Side-chain swaps in a minibinder against a META domain-containing protein

An arginine on a strand was the most distinctive residue of this site, a long, charged side chain beside a run of small alanines and glycines. The target was a META domain-containing protein from Hydrogenophaga, possibly just one domain of it, and the binder was a helical minibinder of 63 residues. Structures and effects on binding were all computed, and none was measured.

Target sequence: MKTLSVVLGLSAVLAGCGHQPQSLPTLASLQALPGTQWVPADPALALLPLGQRPELQFVSPTQVIGHSGCNRFAGALHLGGGGLQMGPLAGTRRACTDELMVVESRVLRALDATRGGRLEPGQLVLLDARGAELMRWVQRH

Starting binder: SEEEERRRQELLREFREYARRRGARFDPRKIEEAVRFFLPFAMRPGVTLEDALEVIFNYLKMQ

Predicted structure:
């Protein structure tokens, strides 16, 4: 007599969530930032409509420009000694929705507090003076 | 380039008037330095003359 054994196979399919597609190499150093452009890694920010999505562009060794979610901004870029610092930042001063003003505050505070950066495949992680993560950015071409 | 120089000179002329209308006085050398520094920003698509003037003004006020 053949006994029928039903074995319930648990297939743990780990979705590739949190996996950033590697469309760009890892930058060799922070000195390679000039000429690159970045958007937030956080989907809540990255999926905002054009004109409301934060952007960061390193246009030269001495200048950064971008969009906070509400206002355009520009300011000095300081690269040296393994450090990364941006500011003072000057921007337009239009009023937006409360939600976008929260986004703007988050972005501008992170940029102002930045003292270093960690480079990962296609990503830039902004770090404070203690090396704590402030904000993650994904490179755009 | 010719386009860059035209934009730079436009920014200088317009900024001096912009600051005058707002009752602000800045060192002329600082104005020239700021206009030169922000010229790449001012030439980005979607950045209006008014945007560029406002950013330069806010920058100089922080000095």
């Amino acid at each position: 007599m053949k006994t029928l054994s039903v074995v319930l196979g648990l297939s743990a399919v780990l979705a590739g969530c949190g996996h950033q597609p590697q469309s760009l190499p890892t930058l060799a150093s922070l000195q390679a930032l000039p000429g690159t452009q970045w958007v937030p890694a956080d989907p809540a920010l990255a999926l905002l409509p054009l004109g409301q999505r934060p952007e960061l562009q390193f246009v030269s060794p001495t200048q950064v420009i971008g969009h906070s979610g509400c206002n355009r901004f520009a300011g000095a870029l300081h690269l040296g000694g393994g450090g990364l610092q941006m500011g003072p930042l000057a921007g337009t001063r239009r009023a937006c929705t409360d939600e976008l003003m929260v986004v703007e505050s988050r972005v501008l505070r992170a940029l102002d507090a930045t003292r270093g950066g960690r480079l990962e495949p296609g990503q830039l992680v902004l770090l404070d003076a203690r090396g704590a993560e402030l904000m993650r950015w994904v490179q755009r071409h | 380039s010719e386009e860059e120089e035209r934009r730079r000179q436009e920014l200088l002329r317009e900024f001096r008037e912009y600051a005058r209308r707002r009752g602000a006085r800045f060192d002329p050398r600082k104005i020239e330095e700021a206009v030169r520094f922000f010229l790449p920003f001012a030439m980005r698509p979607g950045v209006t003359l008014e945007d560029a003037l406002e950013v330069i003004f806010n920058y100089l006020k922080m000095q």

In the starting model, the binder's second helix laid Phe37, Phe38 and Phe41 against the target's strands, while its third helix followed the target loop from Pro88 to Arg93. A script chose the swaps. Each variant was built from, and compared with, the best design so far, called the incumbent here.

1. The first variant paired phenylalanine 37 to tyrosine, in helix 2, with arginine 44 to methionine, in the following loop. Phe37 lay against target Gln63, Gly75 and Ala76, its backbone hydrogen-bonded to Gln63, while Arg44 rested on target Ile65. The predicted effect on affinity was negligible, and the incumbent stayed. Tyr37 kept the Gln63 contacts but traded its other packing for hydrogen bonds to the backbone of target Thr62 and Gly75. Met44 still covered Ile65. The trade may have been even, though the two swaps were not separated.

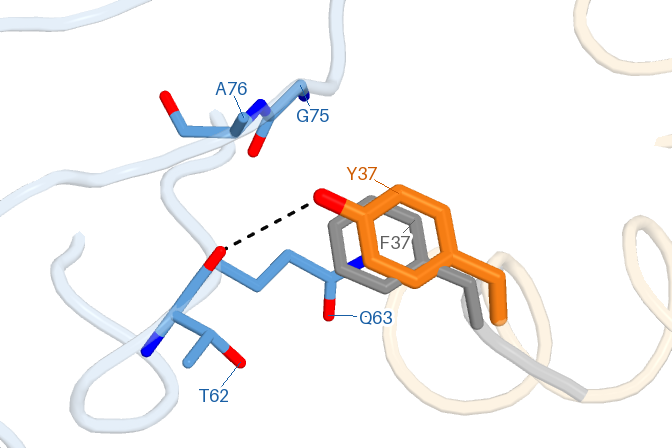
Phenylalanine 37 to tyrosine, with the old side chain gray, the new one orange, and target Thr62, Gln63, Gly75 and Ala76 blue. Throughout, dashed lines are the polar contacts of just the one model drawn; some don't hold up in repeat predictions, and the text doesn't count them.

2. Aspartate 51 to leucine changed a helix 3 residue that sat against target Thr92. Under this swap, predicted binding was worse, and it was dropped. The variant could not be placed reliably on the target. A carboxylate probably suited this polar spot, near target Arg72, better than a hydrocarbon did.

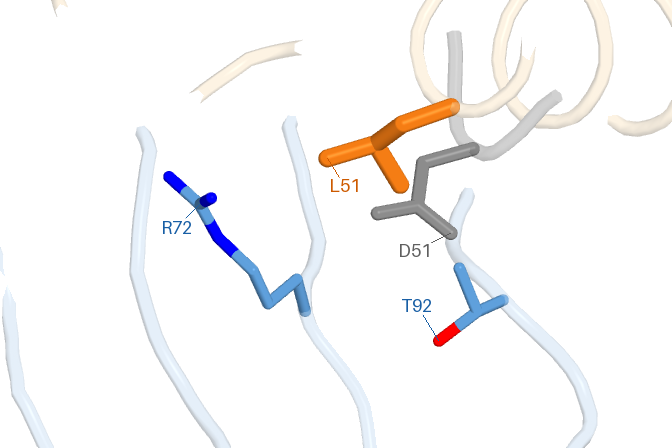
Aspartate 51 to leucine, beside target Arg72 and Thr92.

3. Phenylalanine 37 to leucine replaced the ring lying over target Gln63, Gly75 and Ala76. Introducing it decreased the modelled affinity, so Phe37 remained. No dependable complex emerged. Glycine and alanine leave a strand's backbone exposed, and a flat ring plausibly covered that surface better than a branched side chain could.

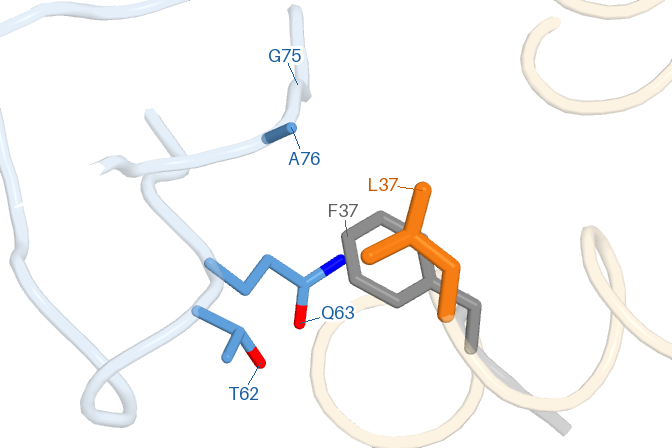
Phenylalanine 37 to leucine, with target Thr62, Gln63, Gly75 and Ala76.

4. Threonine 48 to serine removed a methyl group from a binder loop residue with no lasting target contact. Essentially no effect on affinity was expected, and the incumbent stood. Ser48 made no steady contact either, and its hydroxyl could presumably do the same local job.

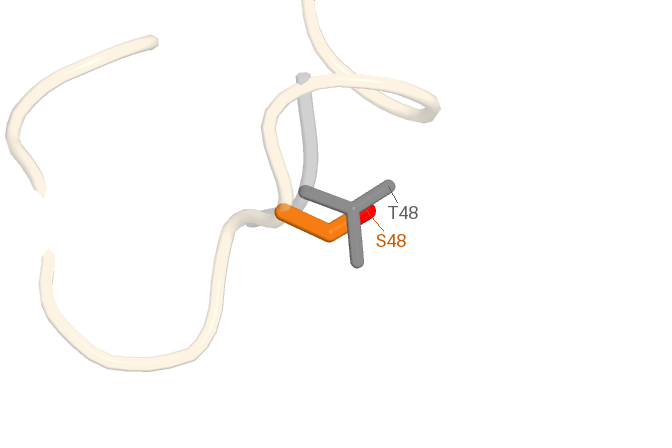
Threonine 48 to serine, with no target residue near enough to draw.

5. Asparagine 58 to isoleucine altered a helix 3 side chain that hydrogen-bonded to the backbone of target Gly91. With isoleucine there, computed binding was weaker, and Asn58 was retained. The variant's placement was uncertain, but isoleucine has no side-chain donor or acceptor, so losing that bond was the likely cost.

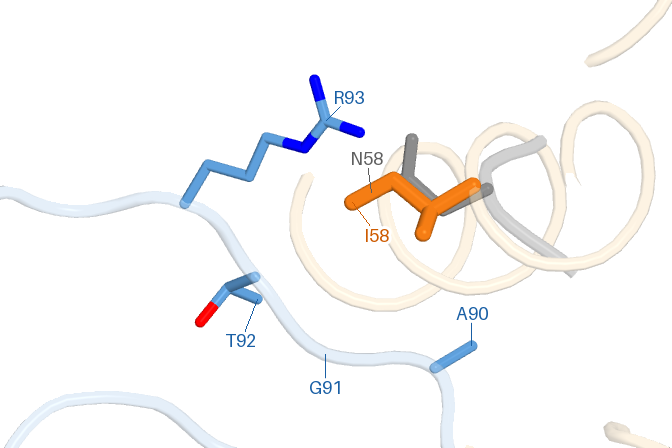
Asparagine 58 to isoleucine, alongside target Ala90, Gly91, Thr92 and Arg93.

6. Aspartate 51 to glutamate lengthened the acid resting on target Thr92 by one carbon. Introducing it left predicted affinity about unchanged, and it was not adopted. Glu51 still touched Thr92 and added a salt bridge to target Arg72. The cost of desolvating and ordering a longer side chain may have cancelled that gain.

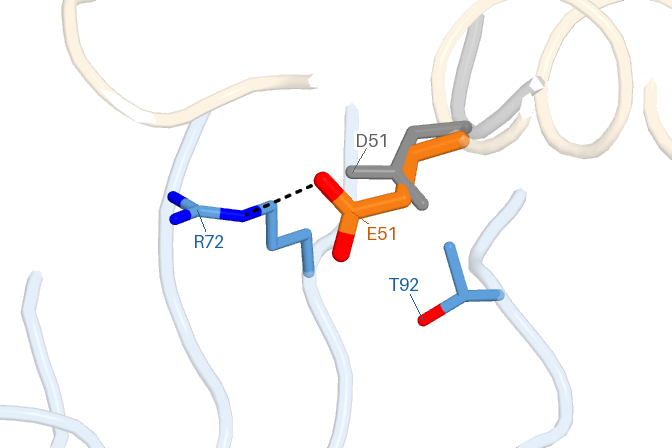
Aspartate 51 to glutamate, with target Arg72 and Thr92.

7. Tyrosine 59 to isoleucine changed a helix 3 residue that only grazed target Pro88 and Ala90. The computed effect on affinity was detrimental, so the incumbent held. No trustworthy binding arrangement was found, and such faint original contacts hardly explained the loss. Perhaps a ring supported the binder's own packing in a way that beta-branched isoleucine could not.

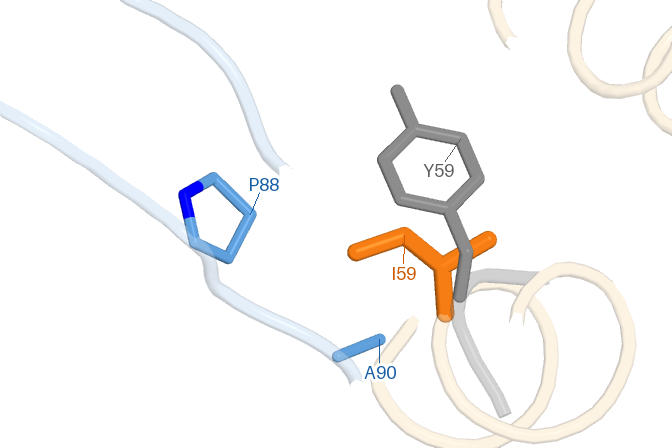
Tyrosine 59 to isoleucine, near target Pro88 and Ala90.

8. Phenylalanine 41 to tyrosine added a hydroxyl to the helix 2 ring nestled among target Ile65, Arg72 and Ala74. Under this swap, modelled binding was far worse, and the variant was discarded. It had no well-defined position on the target. The ring's tip probably sat too snugly to accept an oxygen that needed both room and a hydrogen-bond partner.

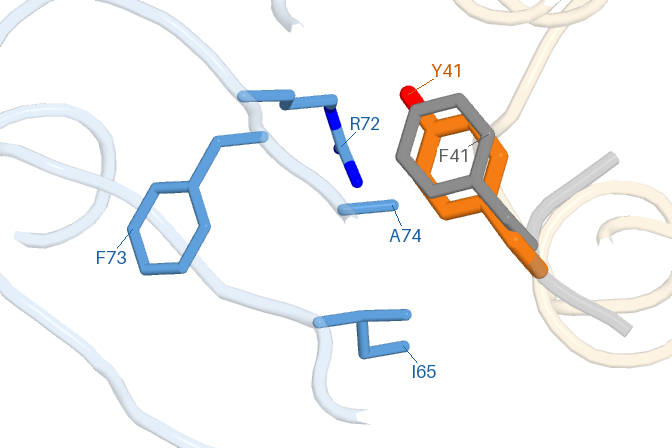
Phenylalanine 41 to tyrosine, among target Ile65, Arg72, Phe73 and Ala74.

9. Glutamate 3 to alanine, in helix 1, came with glutamate 32 to arginine, in helix 2. Neither glutamate had a persistent target contact. Introducing the pair increased predicted affinity, and this variant became the incumbent. The new residues also stayed off the target, so contacts did not explain the gain. A more positive net charge or steadier helices might have helped, but neither swap could be credited alone.

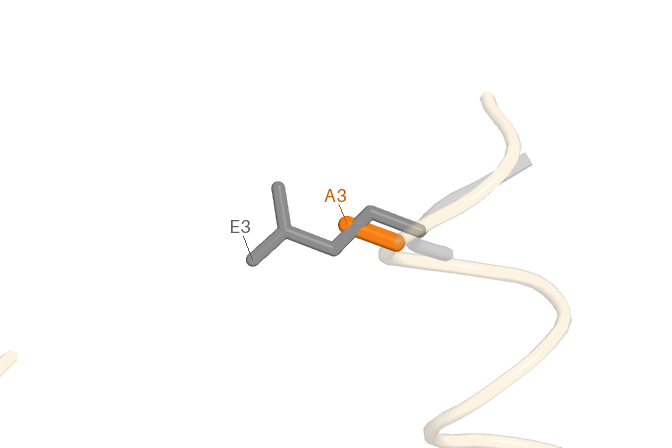
Glutamate 3 to alanine, with no target residue within drawing range.

10. Proline 45 to glutamine changed a binder loop residue that brushed target Arg72. No appreciable effect on affinity was predicted, and proline stayed. Gln45 lost that light contact, which suggested that neither it nor proline's rigidity contributed much in this design.

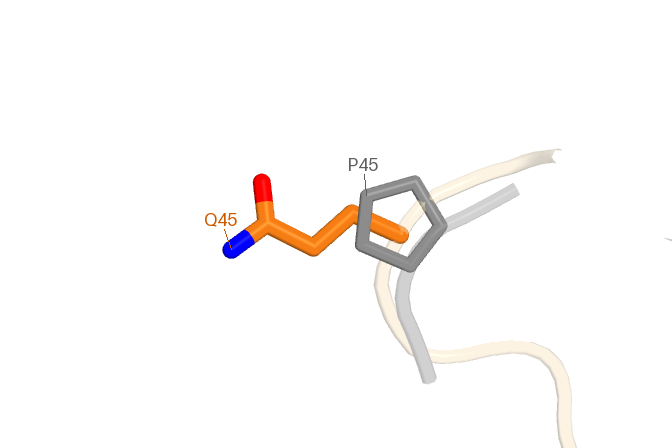
Proline 45 to glutamine, with no target residue close enough to show.

11. Tyrosine 59 to histidine put a smaller ring where the incumbent just reached target Ala90. With histidine, computed binding was better, and the swap was carried forward. His59 touched Ala90 just as lightly, so the interface offered no clear explanation. Taken with the isoleucine result, this hinted that the position suited a compact, flat ring, possibly for reasons internal to the binder.

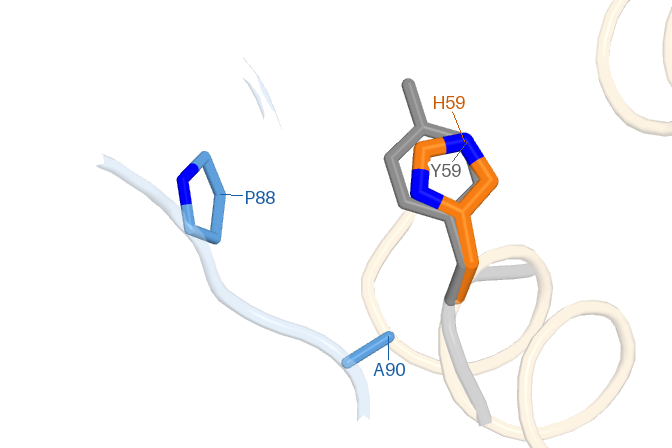
Tyrosine 59 to histidine, near target Pro88 and Ala90.

12. Proline 40 to leucine replaced a helix 2 residue in glancing contact with target Gln63 and Ile65. Introducing leucine left modelled affinity much the same, and the incumbent was kept. Leu40 skimmed those two residues and target Val59, apparently without burying enough extra surface to matter.

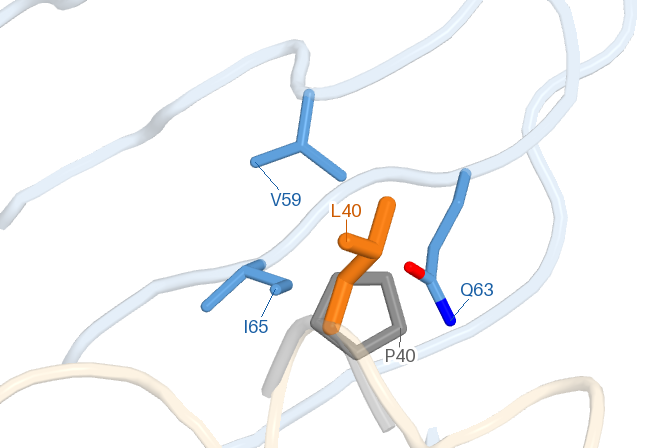
Proline 40 to leucine, with target Val59, Gln63 and Ile65.

13. Phenylalanine 37 to glutamine put a flexible amide in place of the ring covering target Gln63, Gly75 and Ala76. The predicted effect on affinity was strongly detrimental, and the swap was rejected. Gln37 preserved the backbone hydrogen bond to Gln63 but none of the packing. A new salt bridge between binder Asp51 and target Arg72 evidently could not make up for the ring.

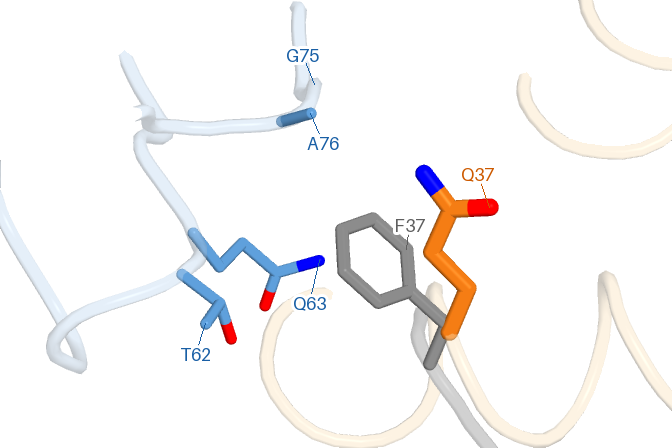
Phenylalanine 37 to glutamine, beside target Thr62, Gln63, Gly75 and Ala76.

14. Phenylalanine 37 to leucine came up again, now in the updated incumbent, where the ring still lay on target Gln63, Gly75 and Ala76. Under this swap, predicted binding was far worse, and Phe37 stayed. Leu37 kept both the backbone bond and the packing with Gln63 but lost Gly75 and Ala76. Elsewhere, binder Arg44 gained a salt bridge to target Glu55. Since tyrosine had still engaged Gly75, reaching that strand seemed to be what set the aromatic residues apart.

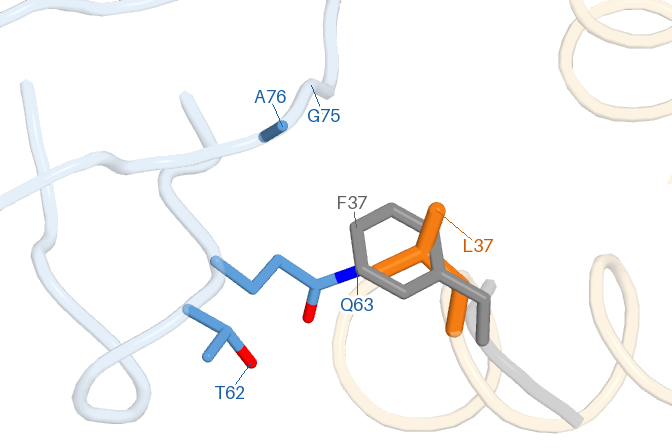
Phenylalanine 37 to leucine, shown against target Thr62, Gln63, Gly75 and Ala76.

15. Phenylalanine 38 to leucine changed the neighbouring helix 2 ring, which pressed on target Ala74. Introducing leucine increased computed affinity, giving a new incumbent. Leu38 made only faint contact with target Gln63 and Ala74, so its own packing did not account for the gain. A smaller side chain may have let the surrounding residues settle more comfortably.

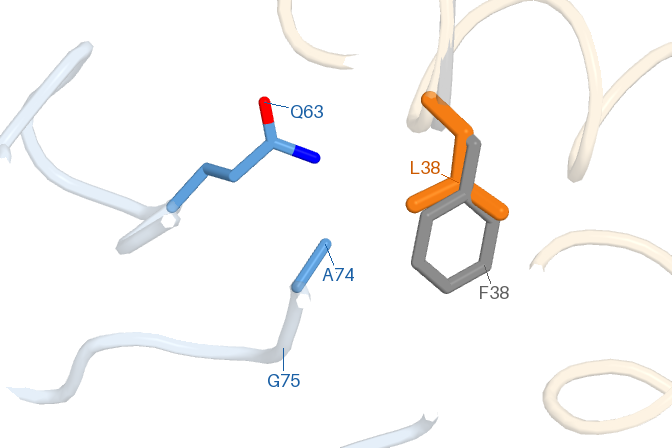
Phenylalanine 38 to leucine, with target Gln63, Ala74 and Gly75.

16. Proline 40 to aspartate was combined with aspartate 51 to serine. Pro40 had lightly touched target Val59 and Gln63, and Asp51 had leaned on target Thr92. The modelled effect on affinity was severely detrimental, and neither swap was kept. The complex could not be predicted with confidence. A charge beside nonpolar Val59, the missing acid at binder position 51, or both could have been responsible.

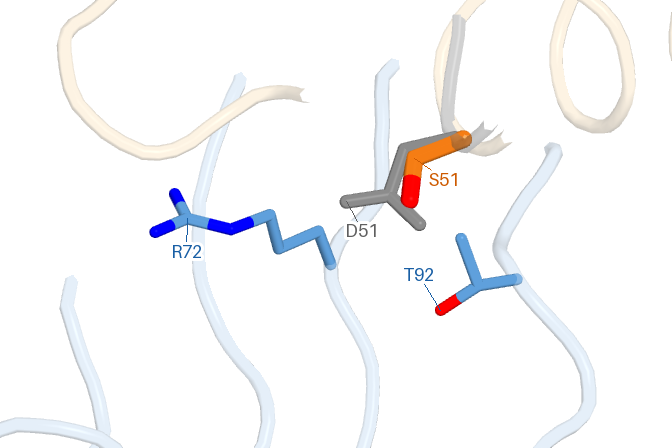
Aspartate 51 to serine, with the variant laid onto the earlier design's pose beside target Arg72 and Thr92.

17. Valine 47 to aspartate placed an acid at the binder loop position that lay against target Arg72. With aspartate there, expected binding was much weaker, so Val47 remained. No convincing bound structure resulted. An acid beside an arginine can look attractive, but valine had probably been covering the arginine's hydrocarbon stem, where a charge would be costly to bury.

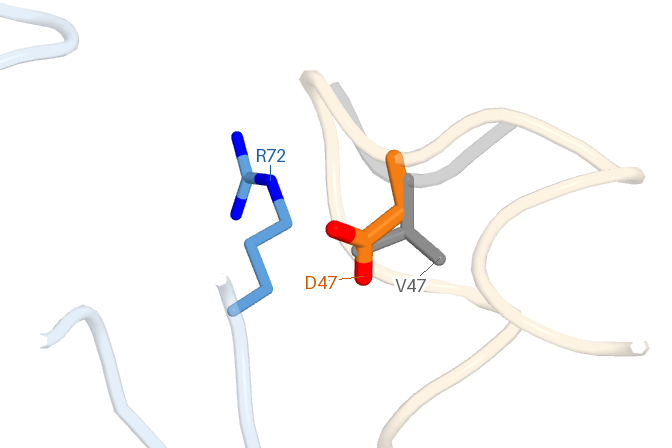
Valine 47 to aspartate, with the variant overlaid on the earlier design's pose next to target Arg72.

18. Arginine 44 to alanine shortened the binder loop side chain that rested on target Ile65. Introducing alanine increased predicted affinity, and the variant became the incumbent. Ala44 scarcely reached Ile65, while binder Pro40 now sat firmly against target Val59. Since the variant with similarly long methionine had made little difference, reduced bulk may have mattered more than lost charge, perhaps by letting helix 2 seat closer.

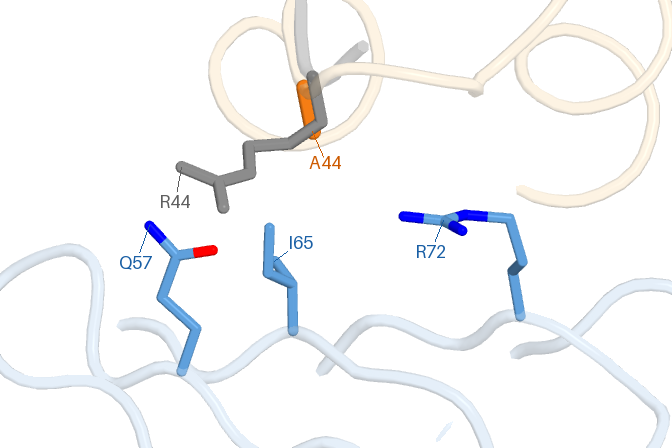
Arginine 44 to alanine, with target Gln57, Ile65 and Arg72.

That last incumbent was the best design overall, with a confidently modelled interface and far better predicted binding than the start. It carried glutamate 3 to alanine, glutamate 32 to arginine, phenylalanine 38 to leucine, arginine 44 to alanine and tyrosine 59 to histidine.

Final binder: SEAEERRRQELLREFREYARRRGARFDPRKIREAVRFLLPFAMAPGVTLEDALEVIFNHLKMQ

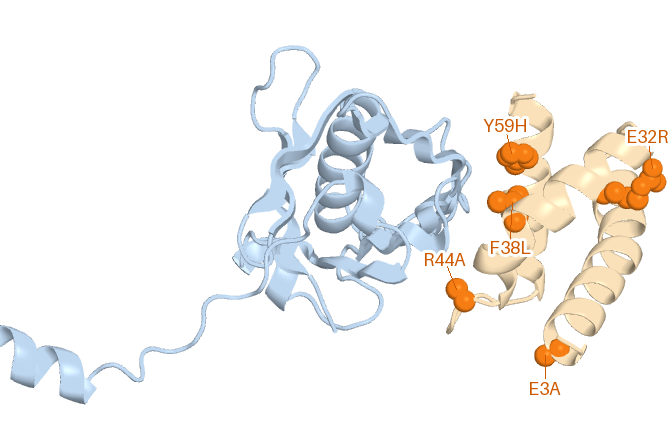
The whole final complex, with the target pale blue, the binder pale orange, and side chains that differ from the start as orange spheres.

Against the target's strands, the predictions favored two aromatic anchors. Binder position 37 wanted a ring spanning target Gln63 and the flat surface around Gly75. Position 41 preferred phenylalanine, which finished against target Ile65, Arg72, Phe73 and Ala74. Nonpolar binder Val47 also covered Arg72, while the backbone of binder Pro45 hydrogen-bonded to it.

Along the target's loop, the predictions favored binder Asn58 for its bond to target Gly91, and an acid at position 51, where aspartate finished touching target Thr92 and paired with Arg94. Binder Glu54, Val55 and Met62 also lined this loop, though none was varied. Around these contacts, smaller side chains were preferred: leucine at 38, alanine at 44 and histidine at 59.

The swaps to avoid, as modelled, were leucine or glutamine at 37, tyrosine at 41, aspartate at 47, leucine at 51, isoleucine at 58 or 59, and aspartate at 40 combined with serine at 51. An extra salt bridge was no guarantee of improvement. The predictions favored keeping the two rings and the polar contacts with the target's loop intact, and trimming bulk beside them.